The binder covers a patch of β-sheet and its bordering loops on the target, a TY-Chap N-terminal domain-containing protein from Micrococcales. The strands expose valine, leucine and isoleucine among polar side chains, while the loops carry prolines, tyrosines and glutamates.

Target sequence: MTDPWGATRVELERRLRSLLTGQALVLSEPDSEASASPRGFFARRGRRPVPVRYVQFLRLEDALVVECVSDAYWPSMATEQKAELVAAGWHEPNTLREYPTENLVRSFDLEAAPDAAVAAVRALITLGCDPGSRWTWAEIVD

The binder is a nanobody (VHH), which starts as: QVQLQESGGGLVQPGGSLRLSCAASGTNLGKFITGWYRQAPGKERELVASINYFGGTKYAESVEGRFTISRDNVKNTLYLQMNSLKPEDTAMYYCRDSFSTSWGQGTQVTVSS

This is the structural model for those sequences.
Amino acid sequence: MTDPWGATRVELERRLRSLLTGQALVLSEPDSEASASPRGFFARRGRRPVPVRYVQFLRLEDALVVECVSDAYWPSMATEQKAELVAAGWHEPNTLREYPTENLVRSFDLEAAPDAAVAAVRALITLGCDPGSRWTWAEIVD
Amino acid sequence: QVQLQESGGGLVQPGGSLRLSCAASGTNLGKFITGWYRQAPGKERELVASINYFGGTKYAESVEGRFTISRDNVKNTLYLQMNSLKPEDTAMYYCRDSFSTSWGQGTQVTVSS
Repeated sequence: MTDPWGATRVELERRLRSLLTGQALVLSEPDSEASASPRGFFARRGRRPVPVRYVQFLRLEDALVVECVSDAYWPSMATEQKAELVAAGWHEPNTLREYPTENLVRSFDLEAAPDAAVAAVRALITLGCDPGSRWTWAEIVD
Repeated sequence: QVQLQESGGGLVQPGGSLRLSCAASGTNLGKFITGWYRQAPGKERELVASINYFGGTKYAESVEGRFTISRDNVKNTLYLQMNSLKPEDTAMYYCRDSFSTSWGQGTQVTVSS
């Protein structure tokens, strides 16, 4: 049976293994602002980012920290989606004392890059993401 | 070594404005959620405003509509524009990214009533 997230998971694992200390990786849905309908002639357009679903990773000296977007930044998140993430081991925002964040967060040992990739893919599935989306991959280096 | 340096605090009258700055070195502020926190004497530190990688923002209920967080990725600097200041905004203000487990010295904001 074909795993529709398999290619994404393998690519995540590959990129996580190549991160250096202090570097980050962001995997996000495409920016939907480019596809937004035109506003009316009189609209006052503030620069409000469109909420996107995403996961991000930070390589620390001895850990990989993984964040999953929360209802703070993706308000469409259902209560049951958040509960499912927590049941899967994600810490609620600001409850992991050593890594306070407004996102959901997990920490993995460096050698556990495959587990981090699996956790991230499962989070995207829980959020209802489509593996066929044109996912954006951004590596943030210093 | 990650270093965050807060500045821009001061003494201001109620209704006044201040702009806080947080200059970062040793890290790229755009990597993670970064934000401003504050602590009044005898109180717990609380989130004031945060901004994520995509520019999405969250504000404490008590400051929404009055404070604006922003980030300049070229200058690697986080800002907090504070308008319509109230005595209850008096506190030490700190910037922080999600990665840092320690706090800097902060910058004092005092709103005299």

Every structure here is modelled, and every verdict on binding comes from a computed assessment of the interface rather than a measurement. Residues are numbered sequentially along each chain. Mutations are always in the binder, and each trial is compared with the reference, the best design up to that point.

## Trial 1: Phe54Ile

Phe54Ile, in CDR2, is predicted to be deleterious. The phenyl ring lies against target Val26, Ser28, Val52 and Tyr54, and with isoleucine the binder has no reliable placement. A branched side chain probably cannot cover this patch as a flat ring does.

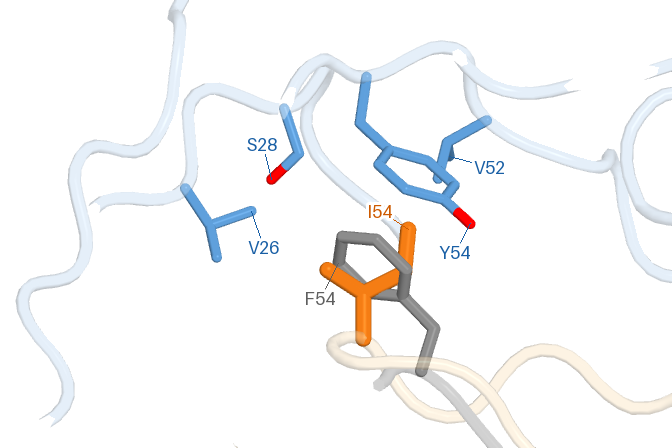
Phe54Ile, with the old side chain in gray, the new one in orange, and target Val26, Ser28, Val52 and Tyr54 in blue. In every panel, a dashed line is a polar contact in that particular model; some don't hold up in repeat predictions, and the text doesn't count them.

## Trial 2: Tyr53Pro

Tyr53Pro, next door in CDR2, ranks lower than the starting design. The tyrosine rests on target Val26 and Ile140, whereas the proline complex is too uncertain to read. Proline removes the aromatic surface and may also distort the loop.

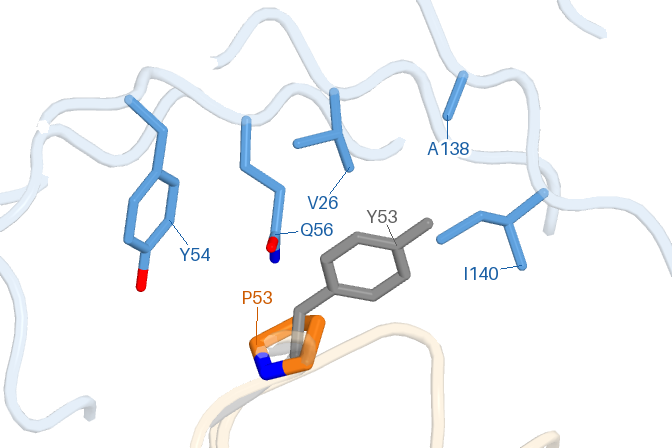
Tyr53Pro beside target Val26, Ala138 and Ile140.

## Trial 3: Gly30Asp, Phe54Ile, Phe99Lys

Together, Gly30Asp, Phe54Ile and Phe99Lys make a poorer predicted binder. In the reference, CDR1 Gly30 grazes target Ile140 and CDR3 Phe99 meets target Leu58 and Leu60. The variant has no dependable pose. Charges seem ill suited to those hydrophobic partners, but Phe54Ile is already unfavorable alone.

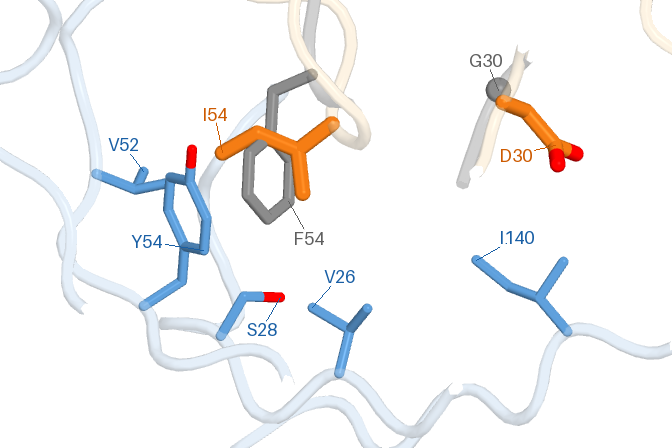
Phe54Ile and Gly30Asp with target Val26, Val52, Tyr54 and Ile140.

## Trial 4: Gly56Ile

With Gly56Ile in CDR2, the modelled interaction gets much stronger. Glycine hardly reaches target Pro49 and Tyr73, while isoleucine packs against both and against target Val50 and Pro51. Burying this largely nonpolar loop surface apparently outweighs the contacts lost between binder Ser98 and target Tyr99, and between binder Phe99 and target Leu60. This design becomes the reference.

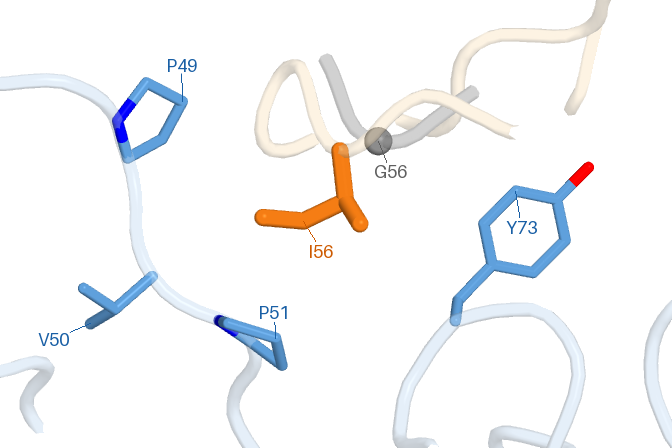
Gly56Ile among target Pro49, Val50, Pro51 and Tyr73.

## Trial 5: Tyr53Asp, Phe54Ser, Lys58Tyr

The CDR2 combination Tyr53Asp, Phe54Ser and Lys58Tyr comes out far behind in the prediction. The binder sits differently. Its Asp53 hydrogen-bonds to target Tyr73, Thr101 and the Glu102 backbone, but approaches the like charge of target Glu67. Its Ser54 bonds to target Asn94 and the Pro100 backbone, and its residue 58 trades target Ala72 for Thr21 and Gly22. The new hydrogen bonds seem a poor exchange for aromatic packing on the sheet.

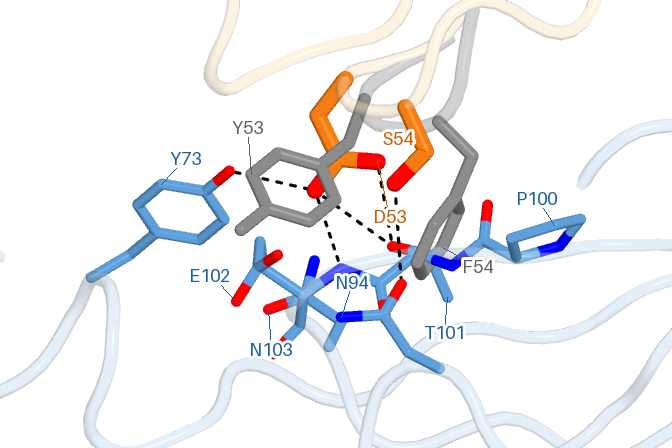
Tyr53Asp and Phe54Ser, with the old binder laid onto the new pose, near target Tyr73, Asn94, Pro100 and Thr101.

## Trial 6: Phe54Leu

Phe54Leu is predicted to be strongly deleterious. Leucine keeps target Tyr54 but gives up Val26, Ser28 and Val52. Binder Tyr53 also shifts, leaving target Ile140 for Ser28 and Tyr54. As with isoleucine, hydrophobicity without the ring's shape appears insufficient.

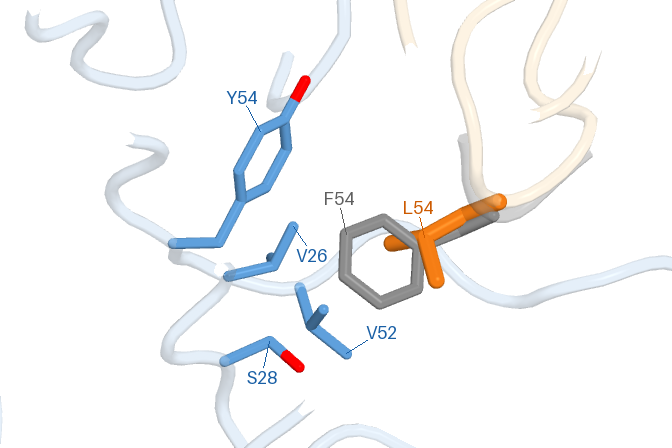
Phe54Leu against target Val26, Ser28, Val52 and Tyr54.

## Trial 7: Ile33Tyr, Phe54Ala, Lys58Tyr

A design with Ile33Tyr, Phe54Ala and Lys58Tyr ranks far lower. In the reference, CDR1 Ile33 touches target Tyr73, Glu102 and Asn103, and binder Lys58 touches target Ala72. No trustworthy complex emerges for the variant. Losing the ring at binder position 54 is a plausible cause, though the mutations cannot be separated.

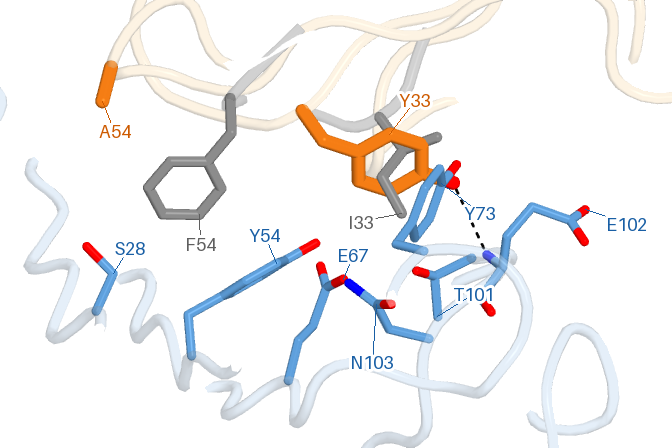
Ile33Tyr and Phe54Ala with target Ser28, Tyr54, Glu67, Tyr73 and Asn103.

## Trial 8: Phe54Leu, Ile56Phe

Pairing Phe54Leu with Ile56Phe gives a much poorer predicted binder. Its placement is uncertain, so we cannot see whether phenylalanine takes over the isoleucine's packing on target Pro49 to Pro51 and Tyr73. Phe54Leu is very costly alone, which leaves the effect of Ile56Phe unclear.

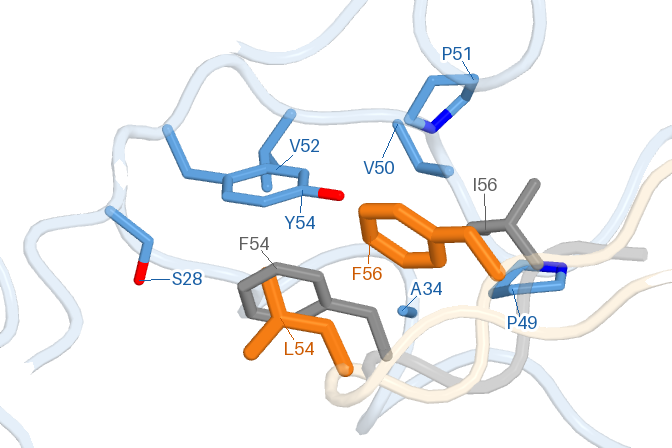
Ile56Phe and Phe54Leu near target Pro49, Val50, Pro51, Val52 and Tyr54.

## Trial 9: Phe54Trp

With Phe54Trp, the modelled interaction gets much weaker. Defined packing on the patch around target Val26 and Val52 gives way to an unresolved pose. Tryptophan is aromatic too, so its larger ring system may simply not fit.

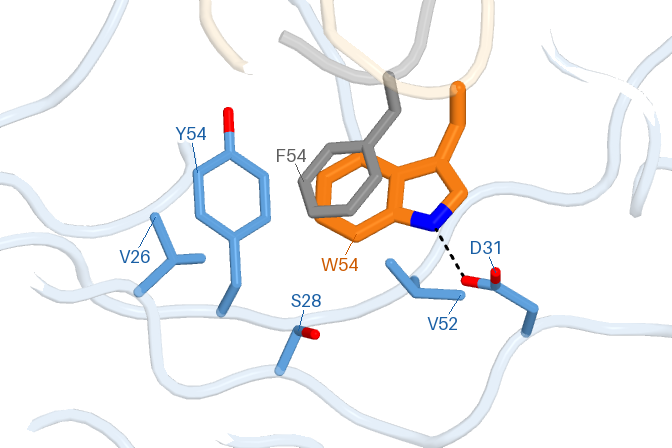
Phe54Trp beside target Val26, Ser28, Asp31, Val52 and Tyr54.

## Trial 10: Phe32Val, Arg96Asn

Phe32Val in CDR1 with Arg96Asn in CDR3 comes out behind in the prediction. Binder residue 32 moves from target Leu58 to Ile140, and the asparagine loses the arginine's marginal contact with target Asn94 and Pro100. Binder Lys58 now meets target Glu102 and binder Ser98 hydrogen-bonds to target Glu67, apparently without making up the difference.

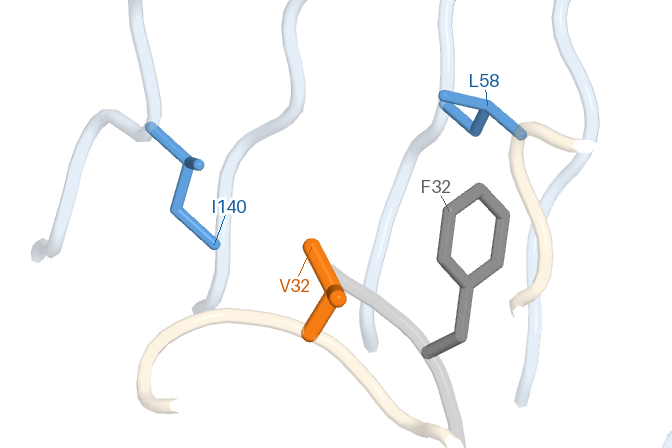
Phe32Val with target Leu58 and Ile140.

## Trial 11: Ile33His, Phe99Tyr

Ile33His with Phe99Tyr is predicted to be beneficial. The histidine keeps the isoleucine's packing on target Tyr73 and adds hydrogen bonds to target Tyr54, Glu67 and Asn103, which suggests a better match to this polar area.

In the reference, binder Phe99 lies against target Leu58, Val65, Glu67, Tyr99 and Thr101, with a main-chain hydrogen bond to Pro100. Its replacement instead covers target Gly22, Leu58 and Leu60. Neither mutation can be credited alone, and both are carried forward.

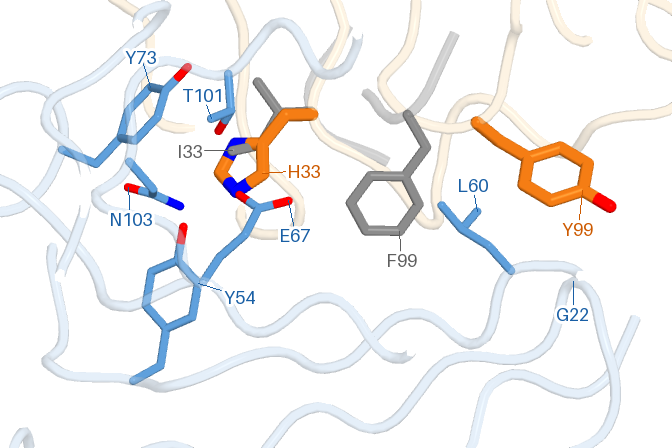
Phe99Tyr and Ile33His, with the old binder laid onto the new pose, among target Gly22, Tyr54, Leu60, Glu67, Tyr73 and Asn103.

## Trial 12: Phe32Ser, Phe54His, Thr101Ser

Phe32Ser, Phe54His and Thr101Ser together come out ahead in the prediction. Binder His54 no longer covers target Val26, but stays on Ser28, Val52 and Tyr54 and gains a hydrogen bond to Ser28. It plausibly works as a compact flat ring with a polar edge, although its effect is not isolated.

Binder residue 32 leaves target Ala24 and Leu58 and only brushes Gln56, while CDR3 residue 101 has no persistent contact before or after. All three mutations enter the reference, where binder His33 now hydrogen-bonds to target Tyr73 and packs against Tyr73, Thr101 and Glu102.

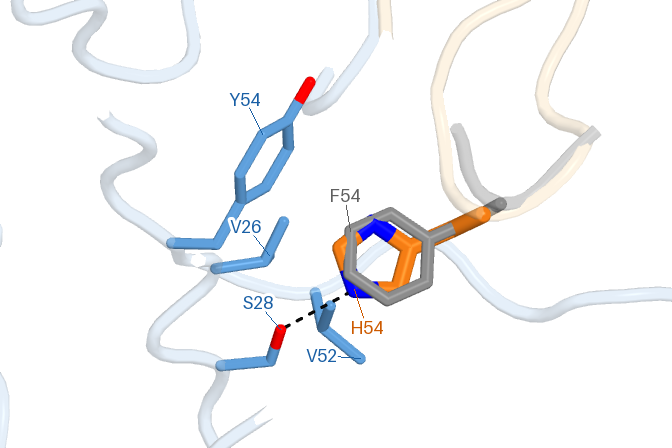
Phe54His with target Val26, Ser28, Val52 and Tyr54.

## Trial 13: Arg96Tyr, Ser98Arg

Arg96Tyr with Ser98Arg, both in CDR3, is predicted to be neutral. The tyrosine takes over the contact with target Pro100. Binder Arg98 retains the serine's contacts with target Tyr99 and the Pro100 backbone, and adds a salt bridge to target Glu67. Among other shifts, binder Lys58 loses its salt bridge to target Glu102, so gains and losses may cancel. The reference stays.

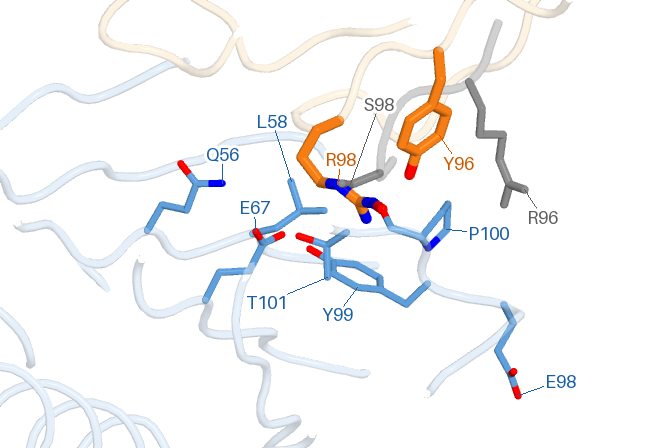
Ser98Arg and Arg96Tyr near target Glu67, Tyr99 and Pro100.

## Trial 14: Asn28Asp, His33Asn, Gly55Trp

Combining Asn28Asp, His33Asn and Gly55Trp makes the modelled interaction far weaker. CDR1 residue 28 loses its packing and hydrogen bond with target Asp142, perhaps through charge repulsion. Binder Asn33 bonds to target Gln56 instead of Tyr73, and CDR2 Trp55 leans on target Pro49, which glycine scarcely reaches. Other contacts rearrange, and the salt bridge to target Glu102 disappears, so no single cause stands out.

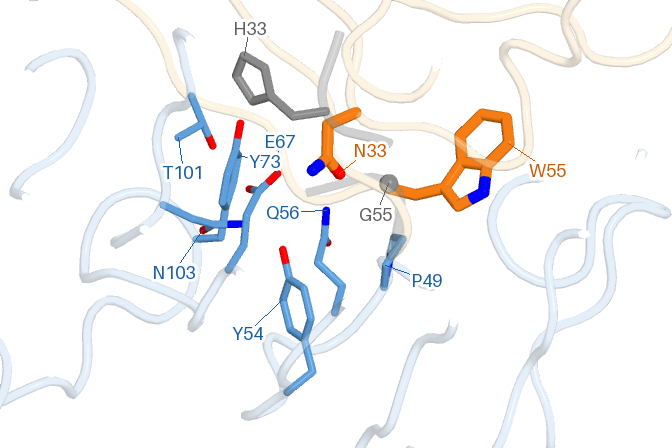
His33Asn and Gly55Trp with target Pro49, Gln56, Tyr73 and Thr101.

## Trial 15: Tyr53Leu, Gly55Glu

Tyr53Leu with Gly55Glu ranks far lower. The leucine keeps target Val26 but exchanges Ile140 for Tyr54, and the glutamate brings a charged side chain against nonpolar target Pro49. Binder His33 also leaves target Tyr73 and Thr101 for Gln56. Any of these changes could contribute.

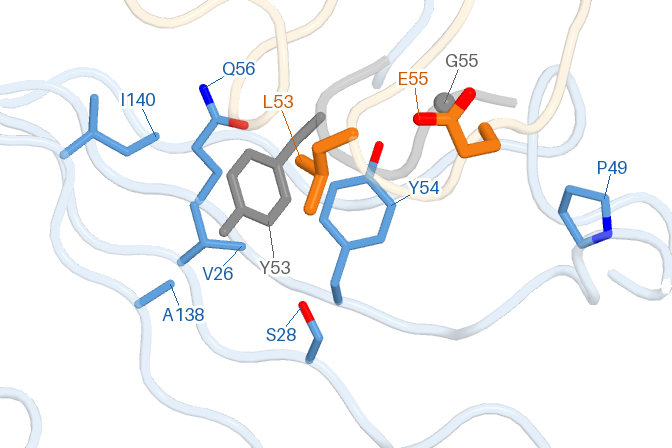
Tyr53Leu and Gly55Glu beside target Val26, Pro49, Tyr54 and Ile140.

## Trial 16: Tyr53Phe

Tyr53Phe yields a poorer predicted binder. The ring still covers target Val26 and Ile140 and adds Ala138, while binder Tyr99 loses target Gly22. The deleted hydroxyl has no hydrogen bond to the target in the reference, so the contacts do not readily explain the result.

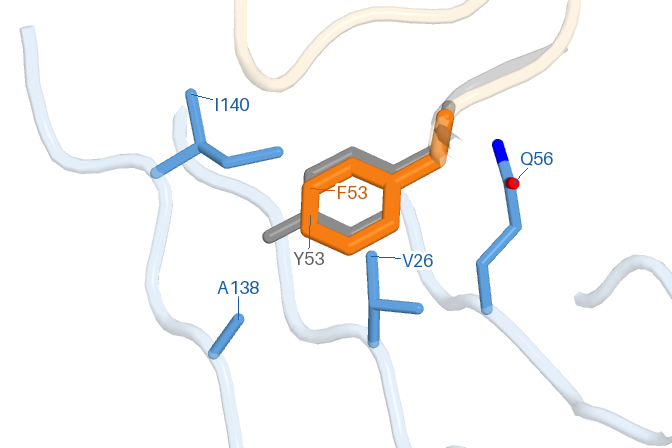
Tyr53Phe with target Val26, Gln56, Ala138 and Ile140.

## What the target wants

The best design is that of trial 12, which ranks far above the start in the prediction. It carries Phe32Ser, Ile33His, Phe54His, Gly56Ile, Phe99Tyr and Thr101Ser, and its interface is modelled with confidence.

Final sequence: QVQLQESGGGLVQPGGSLRLSCAASGTNLGKSHTGWYRQAPGKERELVASINYHGITKYAESVEGRFTISRDNVKNTLYLQMNSLKPEDTAMYYCRDSYSSSWGQGTQVTVSS

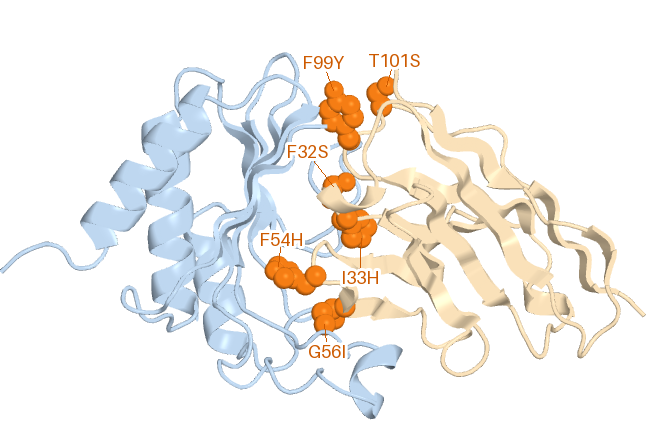
The whole final complex, with the target pale blue, the binder pale orange, and side chains that differ from the start as orange spheres.

The predictions favor a closely fitted CDR2. Binder position 56 does well with isoleucine against target Pro49 to Pro51 and Tyr73, the only gain traced to a single mutation. Position 54 favors a compact ring, phenylalanine or histidine, over target Ser28, Val52 and Tyr54. Position 53 favors tyrosine on target Val26 and Ile140.

Around that core, the favored design places His33 on target Tyr73, Lys58 by target Glu102, and its own Tyr99 on target Leu58 and Leu60, though none of these is tested alone. Binder positions 32 and 101 can be small, and 96 and 98 tolerate a joint change.

The predictions argue against aliphatic residues or tryptophan at binder position 54, and against replacing its Tyr53. Less certainly, they disfavor bulk or charge in place of its Gly55, or an acid facing target Asp142. They also give no assurance that an added hydrogen bond or salt bridge helps when existing contacts are lost along the way.